Designing a minibinder against a heterokaryon incompatibility protein domain

The target is a heterokaryon incompatibility protein-domain-containing protein from leotiomyceta.

Target sequence: MRLKIYYYLKINLVPIDEDEIRLLYLPRRSWKPFAGGIIQVKLFSVPLAEAKDYHYEAMSYTWRETSLQRSIAIWGRRHDISQSLHQLLHARRSFIHDRFLWIDQICINQENGEEVQSQIKKMRDIYIDAYRVVAWLDDNFDASMAARTIAEISNKFQL

Starting binder sequence: MKKLTKEQKDAIAEALKPEDVEFPKDGKTLIISQPLVKSVFEKYKDSPEFNEDFEQFMKDVIEVIVEILNK

Computed backbone of the complex, before any changes:
Amino acid sequence: MRLKIYYYLKINLVPIDEDEIRLLYLPRRSWKPFAGGIIQVKLFSVPLAEAKDYHYEAMSYTWRETSLQRSIAIWGRRHDISQSLHQLLHARRSFIHDRFLWIDQICINQENGEEVQSQIKKMRDIYIDAYRVVAWLDDNFDASMAARTIAEISNKFQL
Amino acid sequence: MKKLTKEQKDAIAEALKPEDVEFPKDGKTLIISQPLVKSVFEKYKDSPEFNEDFEQFMKDVIEVIVEILNK
């Protein structure tokens, strides 16, 4: 049996309709100095049928949950989050692009069992309609090795 | 929950193309193209694990891709 340990930030969210999902807006890095450097995001709901027009990225990751050691600001209000989720958001923040993300731990109100069940049923569509899937990998991933492997696969197209 | 079978893992390895993956410089991220995601979903849409615990199914697929790329 495989146990997953979720260390989930509890966020008070406005309820959404059954056919909606939430997306996280991650603005590009500001050129202006930040006091404190806290990551600022916005969280909003959209109909599932319209979500793909945002070109959102669906995040997938294996987390090493510890305590809620970091904070972000959602609509200017501070929320405690795990270090893994903070690292993910920090890494995805661009100097060039605003991004829309789907992250189950933020976008689903885990305190609402009805919403959780409804959103689980939509996960297939959420990942299918995503612009792409972004996997946040653990410490064992070797990006240089991966790039070489892909080059080898490409060269063996004549496999 | 069931892991992907050897046949499913081999199918992913055969389908994986260089344009389906991207490695940002942060060393922690793997970006997977929408065409690969759709191809995997079409191949496994009738599998019980695809319909019962999709979050875990996606993580299992990603683990296989990582295994292929880290050989």
């Amino acid at each position: 049996m495989r146990l997953k340990i979720y260390y989930y930030l509890k966020i008070n969210l406005v309820p959404i309709d059954e056919d909606e999902i939430r997306l996280l807006y991650l603005p590009r890095r500001s050129w202006k100095p930040f006091a404190g450097g806290i990551i600022q995001v916005k969280l909003f709901s959209v109909p599932l049928a319209e979500a793909k027009d945002y070109h959102y990225e669906a995040m997938s990751y294996t987390w090493r949950e510890t305590s809620l050691q970091r904070s972000i600001a959602i609509w200017g209000r501070r929320h405690d989050i795990s270090q893994s989720l903070h690292q993910l958001l920090h890494a995805r923040r661009s100097f060039i692009h605003d991004r829309f993300l789907w992250i189950d731990q933020i976008c689903i109100n885990q305190e609402n069992g009805e919403e959780v069940q409804s959103q689980i049923k939509k996960m297939r569509d959420i990942y299918i309609d995503a612009y792409r899937v972004v996997a946040w990998l653990d410490d064992n991933f070797d990006a240089s090795m991966a790039a070489r492997t892909i080059a080898e696969i490409s060269n063996k197209f004549q496999l | 929950m069931k892991k992907l079978t050897k046949e499913q893992k081999d199918a992913i390895a055969e389908a994986l193309k260089p344009e389906d993956v991207e490695f940002p410089k942060d060393g922690k991220t793997l970006i997977i193209s929408q065409p690969l995601v759709k191809s995997v979903f079409e191949k496994y849409k009738d599998s019980p694990e695809f319909n019962e615990d999709f979050e875990q199914f996606m993580k299992d697929v990603i683990e296989v891709i990582v295994e292929i790329l880290n050989k």

All structures and outcomes here are computed rather than measured, so real binding may differ.

Candidate 1 changes the binder by Q to D at position 34. Modelled with the target, it is seemingly a weaker binder than the starting design, which remains the current lead. Q34, in the binder's second helix, hydrogen bonds to the backbone of target I128. Aspartate only grazes that region, probably because it is shorter and has no amide to donate the bond.

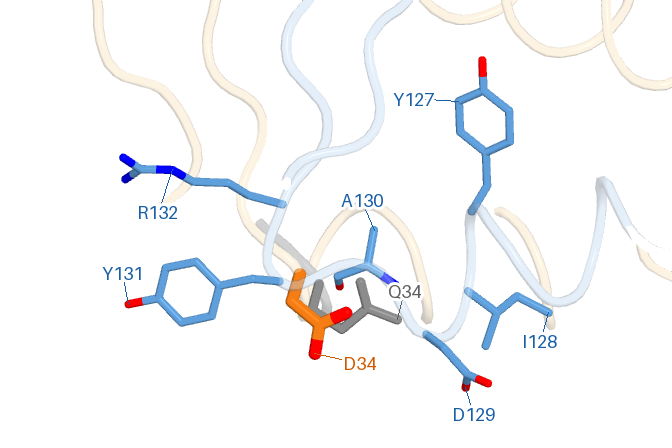
Q to D at binder position 34 near target I128, A130 and R132, with the old side chain gray, the new one orange and target residues blue. These views use one predicted model apiece and draw its polar contacts as dashes; the text counts only contacts that most of the models share.

Candidate 2 combines K to L at position 28, Q to W at position 34 and I to H at position 62. The prediction is much worse binding. Originally, the loop residue K28 lies against target W136, hydrogen bonds to the L137 backbone and forms a salt bridge with D139, while I62, in the fourth helix, rests on target A135. The variant cannot be placed reliably, and no single mutation can be blamed.

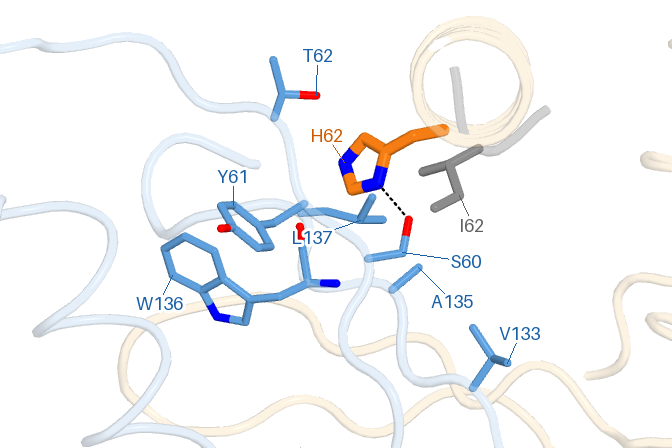
I to H at binder position 62, near target V133, A135 and L137.

Candidate 3 is I to Y at position 32. Its predicted grip is far looser than before. I32 sits in the binder's strand, which pairs here with the backbone of target V133. Tyrosine may bring a hydroxyl that this greasy spot cannot accommodate, but with no dependable model of the complex, that is a guess.

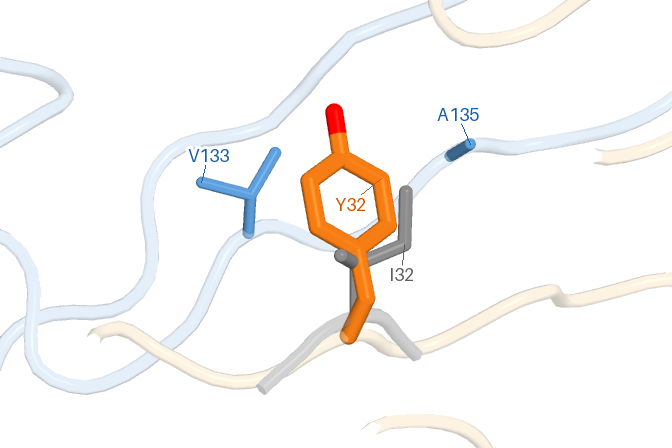
I to Y at binder position 32, beside target V133 and A135.

Candidate 4 carries F to Q at position 23, K to Q at position 28 and L to R at position 30. Swapped into the current lead, these severely impair predicted binding, leaving no credible docked arrangement. The loop residue F23 normally touches target F141, A146 and I150, while the strand residue L30 pairs with target A135 and leans on L137. Making both polar plausibly spoils a hydrophobic patch, although K28 is lost too.

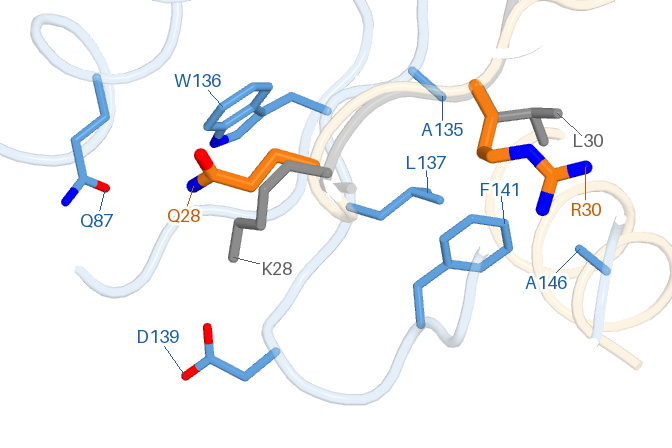
K to Q at position 28 and L to R at position 30, overlaid on the earlier binder pose near target A135, L137 and D139.

Candidate 5 has K to Y at position 28, F to Y at position 41 and E to D at position 55. Under these mutations, predicted binding is essentially unaffected, and the lead stays. Y28 keeps target W136 and the backbone pairing with L137 but loses the salt bridge. In the second helix, Y41 retains target I128 and trades Y127 for R124. D55, in the fourth, still faces the like charge of target D104 but gains packing on M123 and a hydrogen bond to Y127. Gains and losses may cancel.

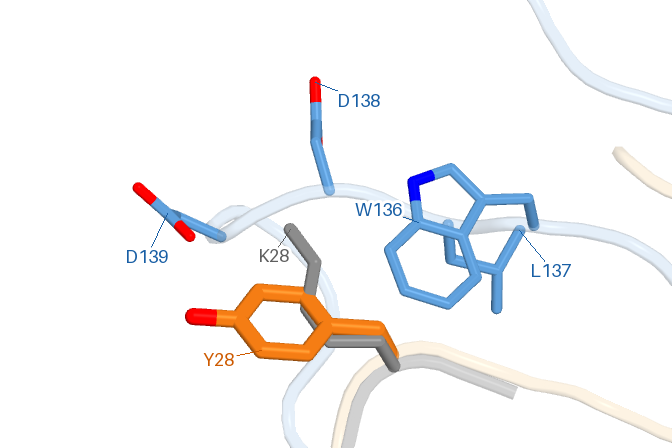
K to Y at binder position 28, near target W136, L137 and D139.

Candidate 6 brings P to W at position 18, F to Q at position 54 and E to V at position 63. In the model, it appears a much weaker binder. F54, in the fourth helix, nestles against target M123, R124 and Y127, whereas glutamine offers only a hydrogen bond to the R124 backbone. In a loop, W18 keeps target I150 but loses S154, and V63 merely brushes target T62. Lost aromatic packing is one possible cause.

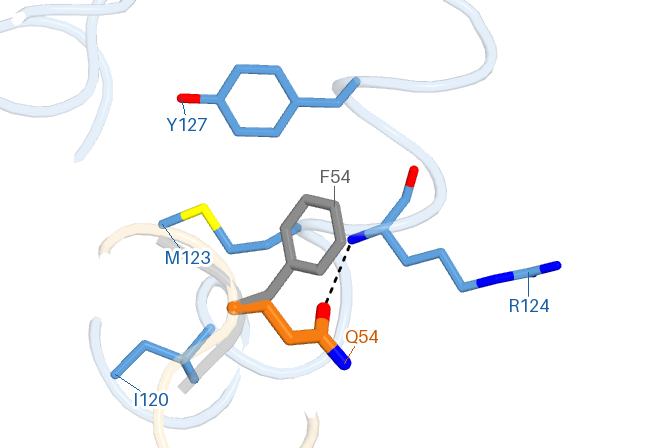
F to Q at binder position 54, near target M123, R124 and Y127.

Candidate 7 joins I to A at position 31, F to W at position 54 and I to Y at position 68. Here we expect poorer binding. In the strand, A31 keeps target R132 but no longer reaches V134, and W54 loses target Y127. Y68, late in the fourth helix, gains target I153, and binder K17 and P18 meet target F157, but these additions apparently do not compensate.

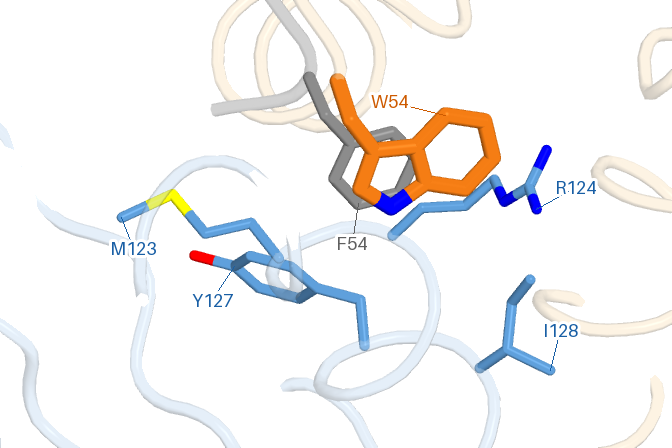
F to W at binder position 54, near target M123, R124 and Y127.

Candidate 8 is L to K at position 30. Its computed hold on the target is far looser, with no trustworthy placement. Leucine here rests on target L137, so lysine would probably push a charge into nonpolar surroundings beside the paired strands. The arginine in candidate 4 fits the same reading.

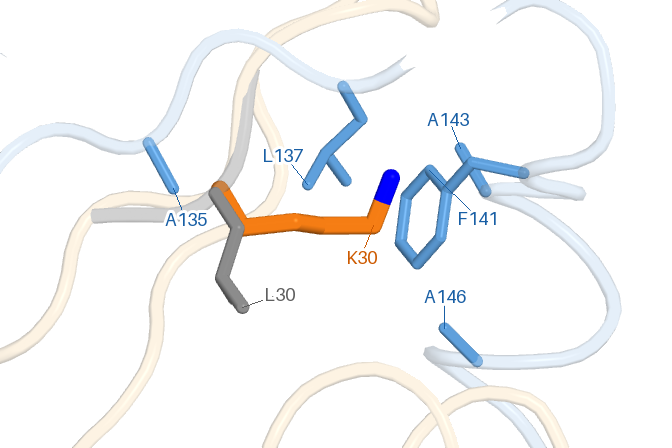
L to K at position 30, overlaid on the earlier binder pose near target A135, L137 and F141.

Candidate 9 is F to A at position 41. Introduced into the current lead, it boosts predicted binding, and this design becomes the new lead. Alanine gives up target Y127 but keeps I128, and its backbone now hydrogen bonds to R124. Binder E55 also settles against target D104, while binder M58 leaves target V133. Removing the ring may let the second helix sit more snugly, which would fit the lack of gain with tyrosine.

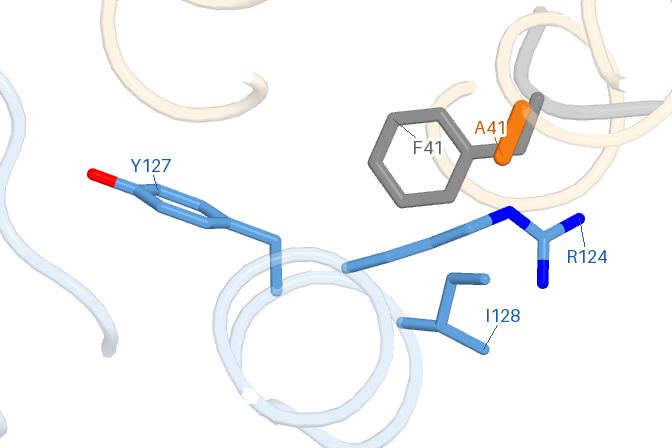
F to A at binder position 41, near target R124, Y127 and I128.

Candidate 10, built on that lead, adds E to L at position 14, I to F at position 32 and I to R at position 68. With these, modelled binding is about the same, so none is kept. F32 preserves the strand pairing and packs against target V133 and A135. R68 reaches target I153, while L14, in the first helix, loses a faint contact with target F157. A ring can therefore fit at position 32, at least in this background.

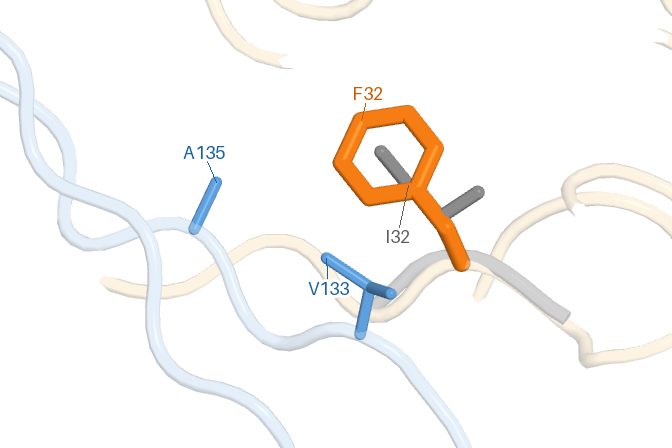
I to F at binder position 32, beside target V133 and A135.

Candidate 11 is P to K at position 35. Modelled in the complex, it seems no different as a binder and is not adopted. Neither residue at this second-helix position touches the target consistently. Neighbouring binder Q34 gains a hydrogen bond to the target A130 backbone, without evident benefit.

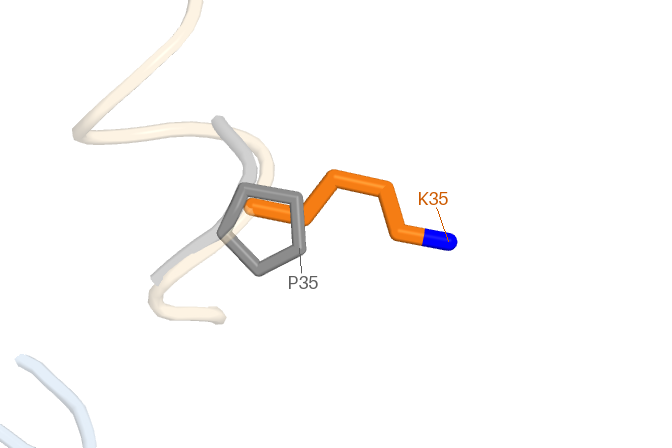
P to K at binder position 35, with no target residue close enough to be drawn.

Candidate 12 combines K to G at position 28, I to T at position 31 and N to D at position 51. The forecast is far worse binding. Glycine keeps the backbone pairing with target L137 but loses the W136 packing and the D139 salt bridge. T31 still touches target R132 and V134, and D51, in the third helix, forms a salt bridge with target R124. A new ion pair does not guarantee a better design.

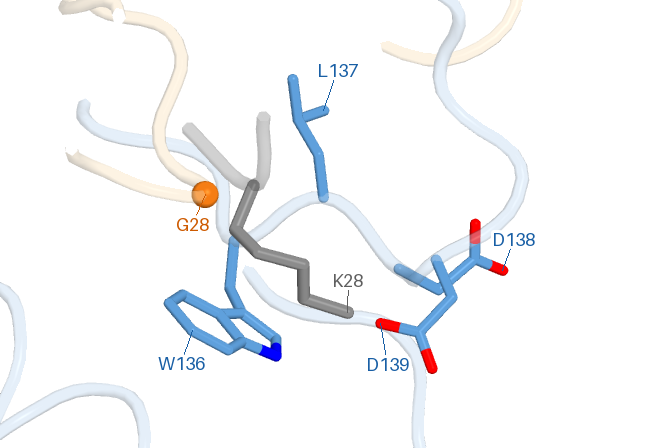
K to G at binder position 28, near target W136, L137 and D139.

Candidate 13 is D to W at position 53. Its expected grip is much looser than the lead's. This loop aspartate only skims target M1 and R2, and tryptophan finds no lasting partner. The contacts do not explain so large a drop.

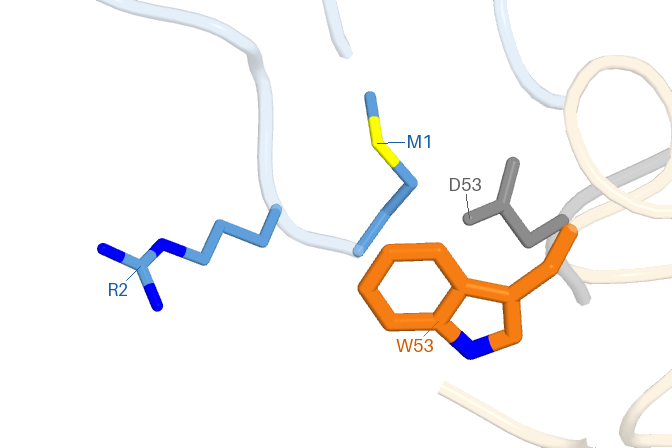
D to W at binder position 53, near target M1 and R2.

Candidate 14 is F to W at position 54, this time alone. Placed in the current lead, it weakens predicted binding. Tryptophan keeps target M123 and R124 but again loses Y127, and binder T29 slips off target V134 and W136. The larger ring probably fits this helical surface less well.

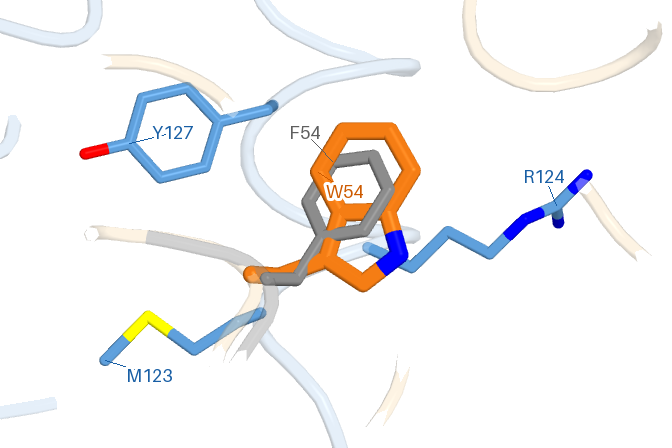
F to W at binder position 54, beside target M123, R124 and Y127.

Candidate 15 has K to G at position 28, T to K at position 29 and V to P at position 64. Under these mutations, computed binding is far worse. G28 again retains only its backbone pairing. In the strand, K29 keeps target V134 and W136 but brings a positive charge near target R92. P64 makes no regular target contact, yet could distort the fourth helix. Any of these might contribute.

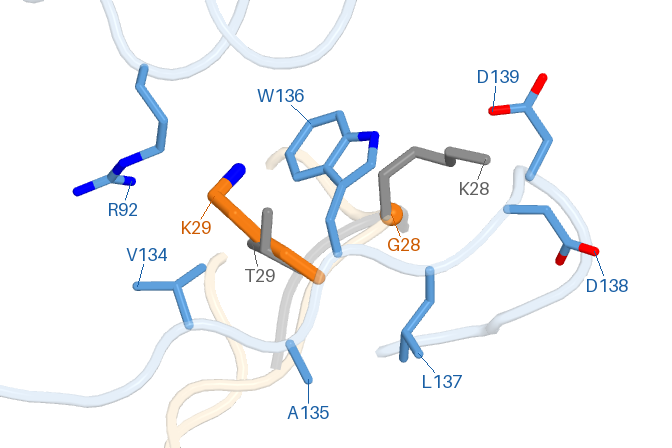
K to G at binder position 28 and T to K at position 29, near target R92, V134, W136 and D139.

Candidate 16 carries K to H at position 28, L to F at position 30 and E to Q at position 42. In the modelled complex, it is seemingly a much weaker binder. H28 keeps target W136 but replaces the D139 salt bridge with a hydrogen bond. F30 spreads across target A135, L137 and F141, and position 42 remains at the fringe of target R124. These contacts look reasonable and do not account for the size of the loss.

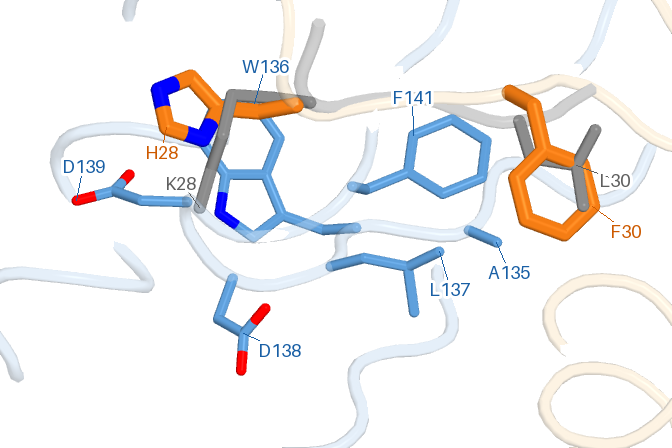
K to H at binder position 28 and L to F at position 30, near target W136, L137, D139 and F141.

Candidate 17 is F to Q at position 54 on its own. We expect it to bind far worse. Glutamine touches target M123 and R124 and hydrogen bonds to their backbones, but loses Y127, and binder A41 loses its bond to target R124. Both replacements tried at position 54 give up target Y127, suggesting that phenylalanine's shape matters along with its hydrophobicity.

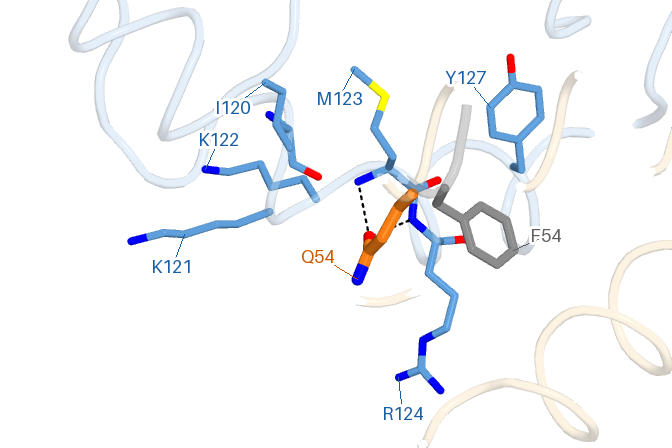
F to Q at binder position 54, beside target M123, R124 and Y127.

Candidate 18 is K to D at position 28. Its predicted hold is looser than the lead's. Aspartate keeps target W136 and the backbone pairing with L137, but loses a further hydrogen bond to L137 and the salt bridge with D139. A negative charge likely suits this acidic target loop poorly. Still, candidate 5 suggests that the salt bridge can be spared in some combinations.

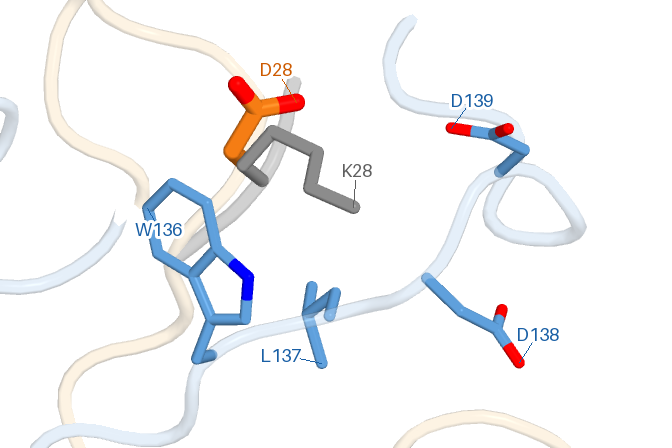
K to D at binder position 28, near target W136, L137, D138 and D139.

Candidate 19 brings F to V at position 23, V to T at position 37 and S to A at position 39. Swapped into the current lead, these improve predicted binding and are all kept. V23 holds target F141 and exchanges A146 for A143. In the second helix, T37 keeps target Y127 but loses V133, and A39 has no stable target contact, though alanine generally favors helices. Elsewhere, binder I32 gains packing on target V133 and binder N70 on target D142, while binder L30 loses target L137. The credit cannot be assigned to one mutation.

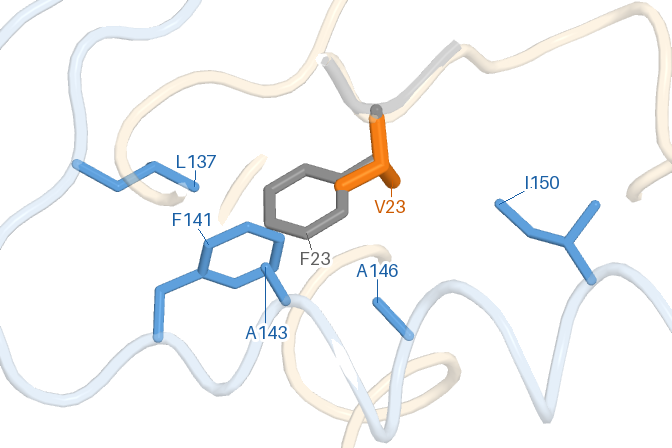
F to V at binder position 23, near target F141, A143 and A146.

Candidate 19 is the best design overall, and it also carries the alanine at position 41 from candidate 9. It is predicted to bind far better than the start, with a confidently modelled interface.

Final binder sequence: MKKLTKEQKDAIAEALKPEDVEVPKDGKTLIISQPLTKAVAEKYKDSPEFNEDFEQFMKDVIEVIVEILNK

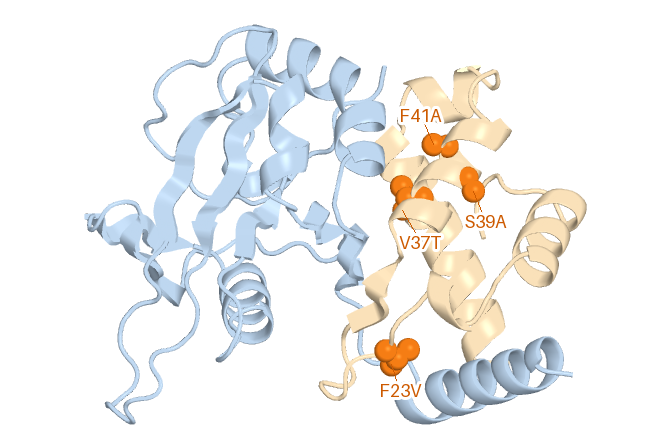
The whole final complex, with the target pale blue, the binder pale orange and side chains that differ from the start as orange spheres.

The predictions favor a binder whose residues 28 to 32 pair, backbone to backbone, with target L137, A135 and V133. Along that stretch, they favor lysine at 28 for target W136 and D139, leucine at 30, and hydrophobic side chains at 31 and 32. Against the target helix bearing M123, R124, Y127 and I128, they favor phenylalanine at binder position 54, a small alanine at 41 and a hydrogen-bond donor such as glutamine at 34. Nonpolar binder residues at 18, 21, 23, 62, 66 and 69 cover target A135, L137 and the surface from F141 to F157, although these are not tested singly.

The predictions argue against a positive charge at binder position 30, aspartate at 28 or 34, tyrosine at 32, tryptophan at 53, and glutamine or tryptophan at 54. Overall, they favor preserved backbone pairing and well-fitted side chains over added bulk.